Nanobody variants against the Death on curing protein

The target is the Death on curing protein from Clostridiaceae.

Target sequence: MKMISLEVLMYIHNQTISKHGGKEGVNNMSLIESALETPFLTFAGEDLNKTIEDKISALTYSLINNHGFRDGNKRVGTIVMGVLCKMNKINLKFSQAELIEFGLNVANGSFSKDDIKQWILSHSI

Starting nanobody, numbered sequentially along the chain: QLQLVESGGGLVQAGGSMRLSCAASRNIRYLYVGWHRQAPGKQRELVAKIFIKTGSYADSVKGRFTISRDNTKNTVYLQMNSLKVEDTAVYYCAAGRSSEDWDYWGQGTQVTVSS

Modelled complex:
Amino acid sequence: MKMISLEVLMYIHNQTISKHGGKEGVNNMSLIESALETPFLTFAGEDLNKTIEDKISALTYSLINNHGFRDGNKRVGTIVMGVLCKMNKINLKFSQAELIEFGLNVANGSFSKDDIKQWILSHSI
Amino acid sequence: QLQLVESGGGLVQAGGSMRLSCAASRNIRYLYVGWHRQAPGKQRELVAKIFIKTGSYADSVKGRFTISRDNTKNTVYLQMNSLKVEDTAVYYCAAGRSSEDWDYWGQGTQVTVSS
């Protein structure tokens, strides 16, 4: 799986705040680093997140819900989801309204990691 | 090809309740499903939609209608409570891979609310 670095993630966050507003900065860097490791966690020698879609879903969930940044966690998570899909040759098609609803449902607890995976699969072309 | 068949419509008195069913011929797990209605002489309108497990509603039905799904039966339901004469319409089930393009339509079921 092709993955973004912490440096690229911080760049995406800075651009998000610059473009859309909100408070700059990090609440807890360890939560951001933990989110980047979550896709690759193993149990008993087996990946907990088996597919590329599972790995992207785990990262997306963690970025949105760990609250590692002061602001923009939802936007960063949705942007990173799209970037990782593209980097891994998953071509998504969706409207702006559908993407907004997606981010809200993840942030408010309506969508689990499995629901994020289903969303990716449903919007893959 | 996907076929959608609505059922559960009929005559009901104002204030009553009714549940519509939309049975799909194939798995609809990856689809948006919406209930639309068309009253005589009026434009078809979306009244409720569901994707995965999250429903949304038109303002005119919010709090009275509930959309739900049973993935084991490939069926989507519309529970309609506190029915008003204004809810009288043909109700259509529709599905698609986008909440803005409805690729598949059922034949419709008549709901008539009498005073």

All structures and binding effects described here are computed predictions, and none has been measured.

1. The first candidate carries Arg29Ser+Tyr30Leu in CDR1. The binder's Arg29 hydrogen-bonds to target Gln118, while Tyr30 lies against target Gln118, Leu121 and Ser122. Compared with the starting nanobody, the candidate shows a predicted gain in affinity and becomes the parent sequence. Ser29 makes no lasting contact, and Leu30 keeps the Gln118 packing and a backbone hydrogen bond to Ser122. The larger side chains seem dispensable, though neither substitution can be credited alone.

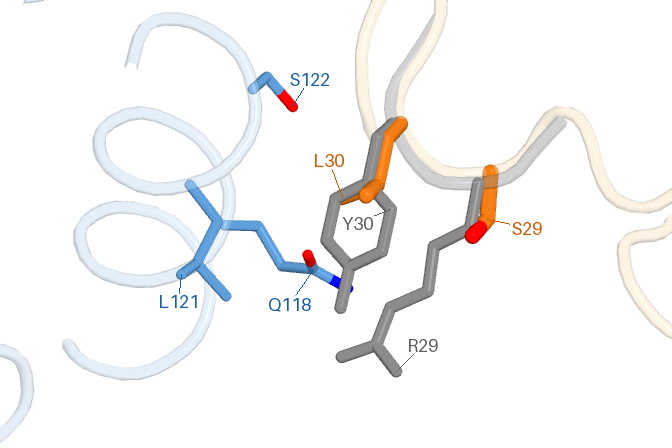
Arg29Ser+Tyr30Leu beside target Gln118, Leu121 and Ser122, with old side chains gray, new ones orange and target residues blue. In every panel, a dashed line is a polar contact in that particular model; the discussion ignores those that don't recur across predictions.

2. Arg97Glu reverses the charge of a CDR3 residue that hydrogen-bonds to the backbone of target Ser122 and Ser124. With this substitution, the complex is expected to form far less readily. No reliable binding pose emerges. Arginine probably donates hydrogen bonds to carbonyls at the end of the target's last helix, where a carboxylate would be repelled.

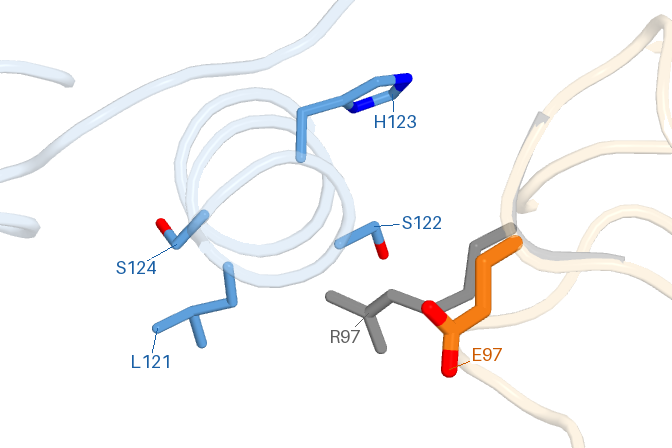
Arg97Glu beside target Leu121 through Ser124.

3. Thr54Tyr+Arg97Ile replaces the same arginine along with Thr54 of CDR2, which hydrogen-bonds to target Asn105 and rests against it and Phe111. Relative to the parent sequence, the pair is predicted to be very detrimental to binding. The candidate cannot be placed with confidence. Crowding at position 54, loss of the arginine's bonds, or both could be responsible.

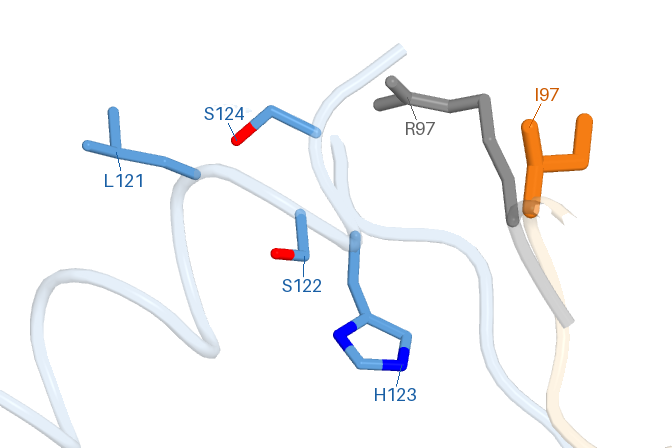
Arg97Ile near target Leu121 through Ser124, with the candidate overlaid on the parent's pose.

4. Tyr32Asp+Arg97Pro changes Arg97 together with Tyr32 of CDR1, which packs against target Glu98 and His123 and hydrogen-bonds to the histidine. Compared with the parent sequence, this binder shows a large loss of predicted affinity. Its position on the target is uncertain. Aspartate offers no ring for packing and proline may distort CDR3, but their effects cannot be separated.

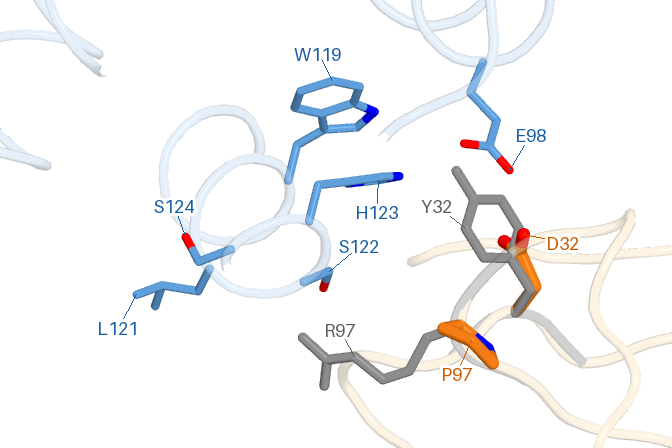
Tyr32Asp+Arg97Pro near target Glu98, Ser122, His123 and Ser124, overlaid on the parent's pose.

5. Leu30Asp+Arg97Tyr alters the leucine lying against target Gln118 and the arginine bonded to the target backbone. With both substitutions, the complex is expected to form about as readily, and the parent sequence stays. Asp30 keeps the backbone hydrogen bond to target Ser122, which Tyr97 only grazes. These contacts do not explain why losing the arginine is tolerated here.

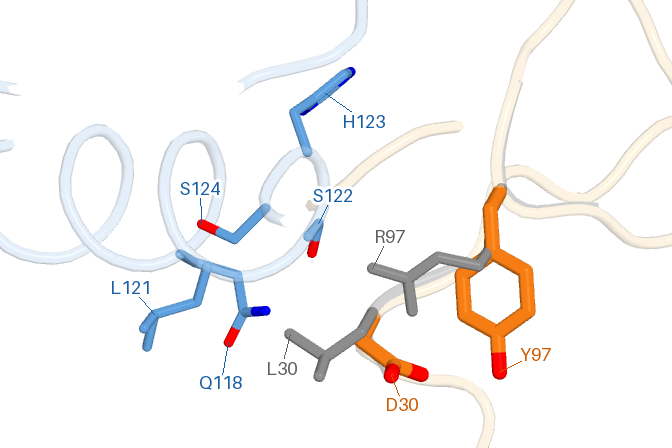
Leu30Asp+Arg97Tyr beside target Gln118 and Leu121 through Ser124.

6. Tyr32Arg+Arg97Phe replaces the ring resting on target Glu98 and His123, along with the arginine that reaches Ser122 and Ser124. The combination is predicted to be strongly detrimental to binding relative to the parent sequence. No dependable arrangement of the complex appears. Phenylalanine's side chain cannot donate hydrogen bonds, and arginine may fit the tyrosine's site poorly, so either could contribute.

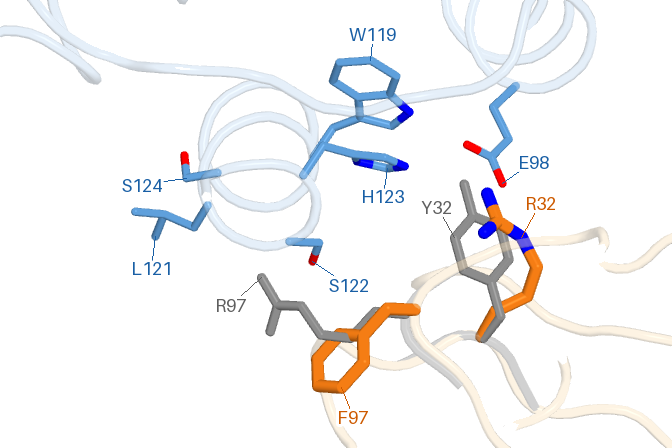
Tyr32Arg+Arg97Phe near target Glu98, Ser122, His123 and Ser124, overlaid on the parent's pose.

7. Ser99Arg enlarges a CDR3 serine that hydrogen-bonds to target Glu98 through both backbone and side chain. Against the parent sequence, the candidate shows a large computed loss of affinity. It finds no convincing pose. Although arginine complements glutamate in charge, this close approach probably needs a short hydrogen-bond donor.

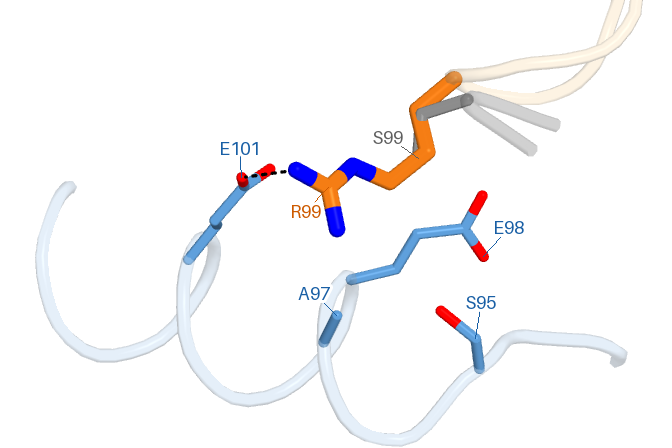
Ser99Arg beside target Ser95, Ala97, Glu98 and Glu101.

8. Phe51Ile removes a CDR2 ring that sits against target Trp119, Ser122 and His123. With this substitution, the complex is predicted to form more readily, and the candidate becomes the parent sequence. Ile51 only brushes target Glu101, Phe111 and Ser122, so its own contacts do not explain the gain. A smaller side chain may let the neighboring residues settle more comfortably.

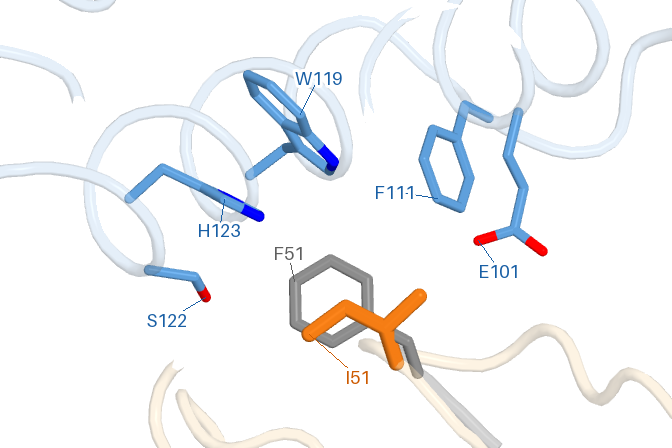
Phe51Ile among target Glu101, Phe111, Trp119, Ser122 and His123.

9. Lys53Arg changes a CDR2 lysine that lies along target Asp115, forms a salt bridge with it and hydrogen-bonds to the backbone of Ser110. Relative to the new parent sequence, it is predicted to be detrimental to binding. Arg53 retains only the salt bridge, which suggests that lysine's shape matters as well as its charge.

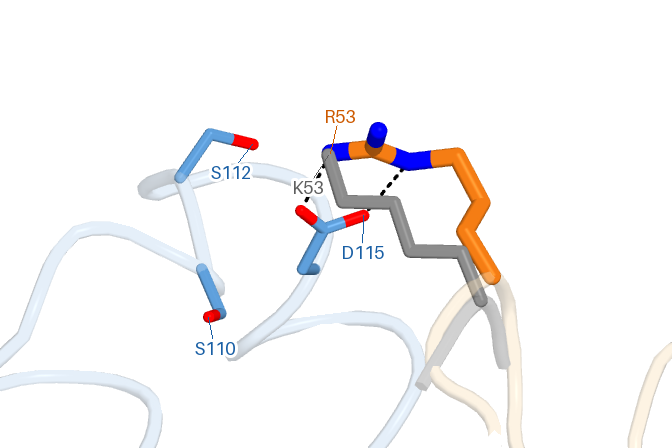
Lys53Arg beside target Ser110, Ser112 and Asp115.

10. Ile52His replaces the CDR2 residue nestled among target Phe111, Asp115, Gln118 and Trp119. In comparison to the parent sequence, this binder shows a large loss of modelled affinity. Its placement is too uncertain to assign contacts. A polar imidazole is probably a poor substitute for a branched hydrocarbon in this partly aromatic patch.

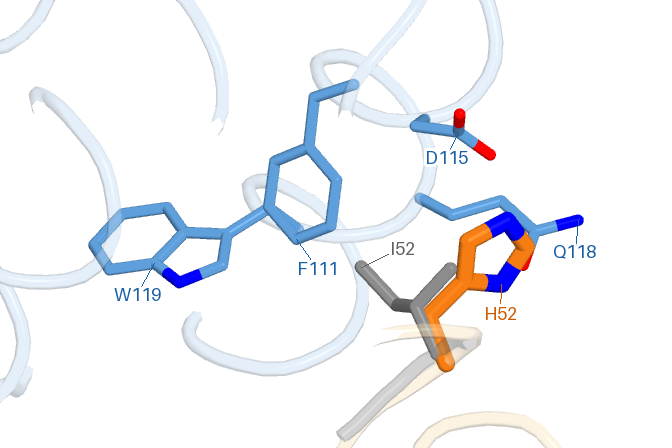
Ile52His among target Phe111, Asp115, Gln118 and Trp119, overlaid on the parent's pose.

11. Tyr32Phe takes the hydroxyl off the tyrosine that contacts target Glu98 and hydrogen-bonds to His123. The complex is then expected to form less readily. The binder adopts a different pose, with Phe32 against target Met3, Ile4 and Ser5. The hydroxyl's bond to His123 may therefore help to set the original orientation.

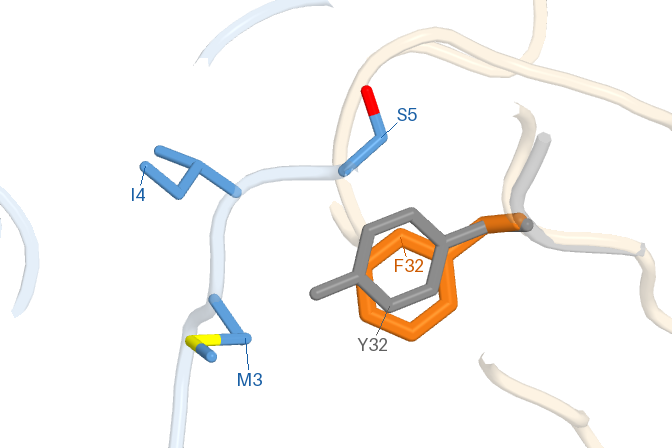
Tyr32Phe beside target Met3, Ile4 and Ser5, with the parent overlaid on the new pose.

12. Lys49Asn shortens a CDR2 residue that has only glancing contact with target Glu101 in the current parent sequence. It is predicted to be roughly neutral for binding and is not carried forward. Asn49 has no persistent partner on the target. The lysine may contribute little here, although the pose also changes, which complicates that reading.

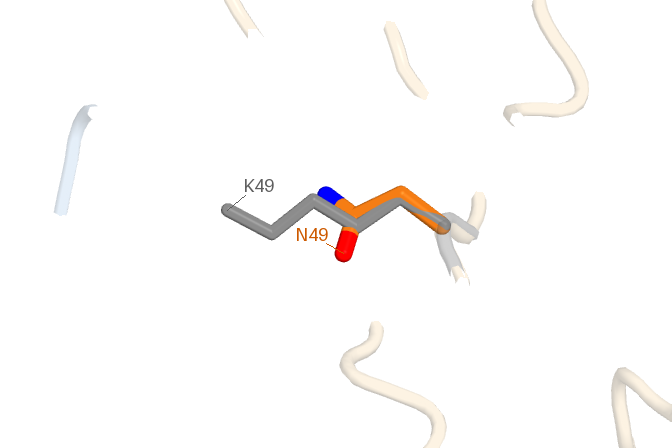
Lys49Asn with the parent overlaid on the new pose and no target residue near enough to draw.

13. Arg97Ser puts a short polar side chain in place of the arginine bonded to the backbone of target Ser122 and Ser124. Compared with the parent sequence, the candidate shows a predicted loss of affinity. Ser97 scarcely reaches Ser122. Nearby, the binder's Ser98 loses its hydrogen bond to target Glu98, while Ser99 gains packing against that glutamate. Serine seems too short to replace the arginine's bonds.

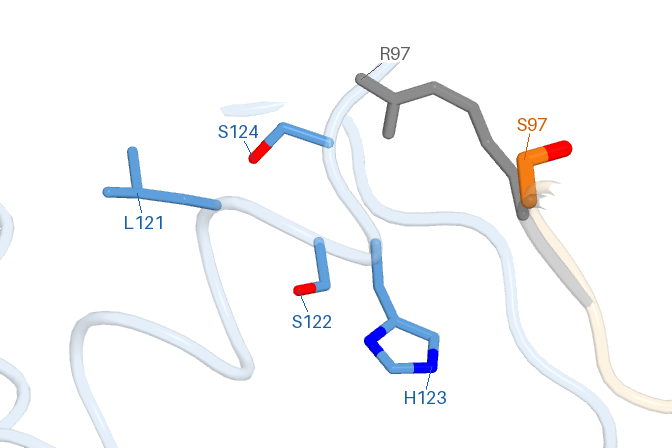
Arg97Ser beside target Leu121 through Ser124.

14. Thr54Gly removes the side chain that hydrogen-bonds to target Asn105 and leans on both Asn105 and Phe111. Without it, the complex is predicted to form less readily. Gly54 holds no stable contact, although the binder's Lys53 now meets Phe111. Lost packing or a more flexible loop could account for the cost.

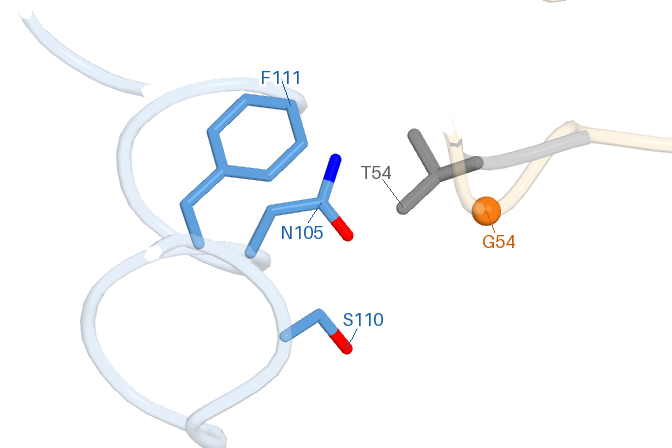
Thr54Gly beside target Asn105, Ser110 and Phe111.

15. Thr54Ala trims that same threonine, the partner of target Asn105 and Phe111, to a methyl group. Relative to the parent sequence, it is predicted to be beneficial for binding, and it is carried forward. Ala54 packs against Phe111 and gives up Asn105. Taken with the glycine result, this suggests that the hydrogen bond is expendable, while a small side chain usefully covers Phe111 or restrains the loop.

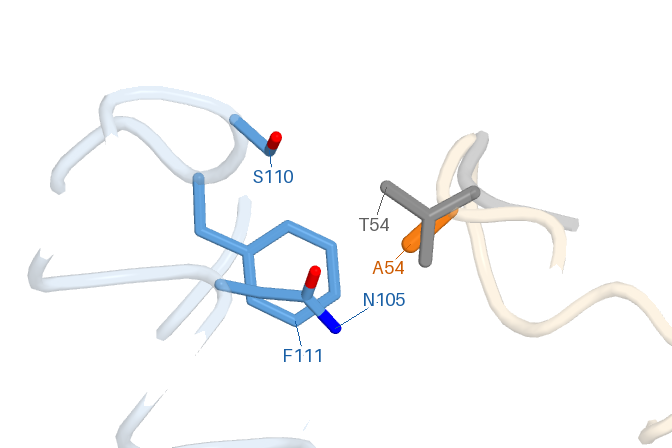
Thr54Ala beside target Asn105, Ser110 and Phe111.

16. Arg97Tyr, on its own, replaces the arginine that still bonds to the backbone of target Ser122 and Ser124. Against the updated parent sequence, this binder shows a large predicted loss of affinity. Tyr97 makes no sustained contact, and the binder's Ser98 loses its hydrogen bond to target Glu98. Those missing bonds are a plausible cause, yet candidate 5 tolerates the same tyrosine. Its effect apparently depends on the background, which differs at positions 30, 51 and 54.

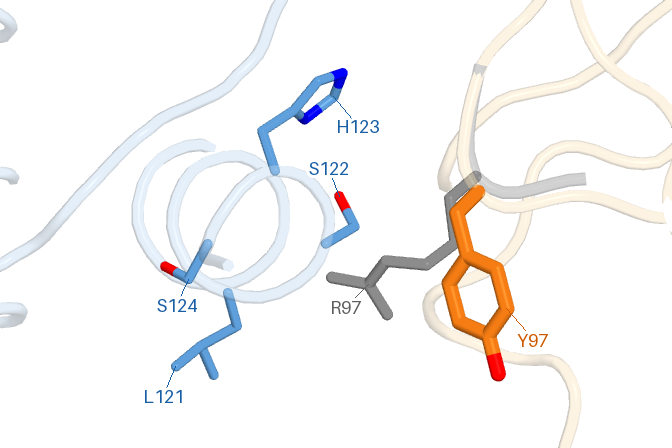
Arg97Tyr beside target Leu121 through Ser124.

The best design overall is candidate 15, carrying Arg29Ser+Tyr30Leu+Phe51Ile+Thr54Ala. It is predicted to bind far better than the starting nanobody, with moderate confidence in the modelled interface.

Final sequence: QLQLVESGGGLVQAGGSMRLSCAASRNISLLYVGWHRQAPGKQRELVAKIIIKAGSYADSVKGRFTISRDNTKNTVYLQMNSLKVEDTAVYYCAAGRSSEDWDYWGQGTQVTVSS

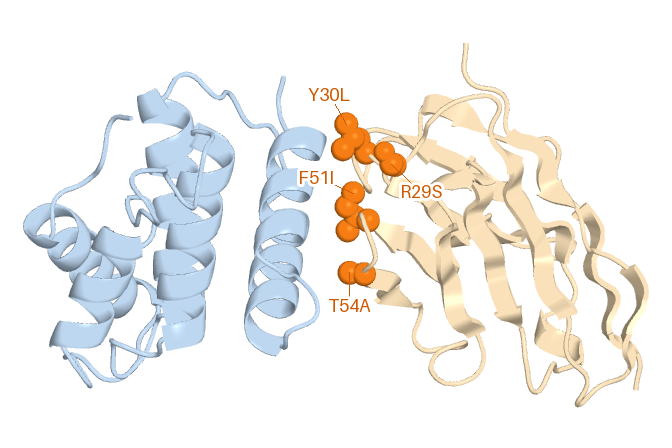
The whole final complex, with the target pale blue, the binder pale orange and side chains that differ from the start as orange spheres.

The predictions favor a binder that combines compact hydrophobic packing with well-placed polar groups. In CDR2, that means Ile52 against target Phe111 and Trp119, Lys53 paired with target Asp115, alanine at 54 and isoleucine over phenylalanine at 51. Lys49 forms a salt bridge with target Glu101 in the final model, though it appears replaceable in an earlier parent. In CDR1, the predictions favor Ser29 and Leu30 as a pair, and Tyr32 with its hydroxyl available to target His123. In CDR3, they favor Arg97 reaching the backbone of target Ser122 and Ser124, and a small donor at 99 for target Glu98. The binder's Ser98 and Glu100 add hydrogen bonds to target Glu98 and Ser95 respectively, but neither is varied.

The same predictions argue against histidine at 52, arginine at 53 or 99, glycine at 54, phenylalanine at 32 and, in nearly every background tried, replacing Arg97. Smaller side chains can improve predicted binding to this target, provided the central packing and the key hydrogen bonds stay in place.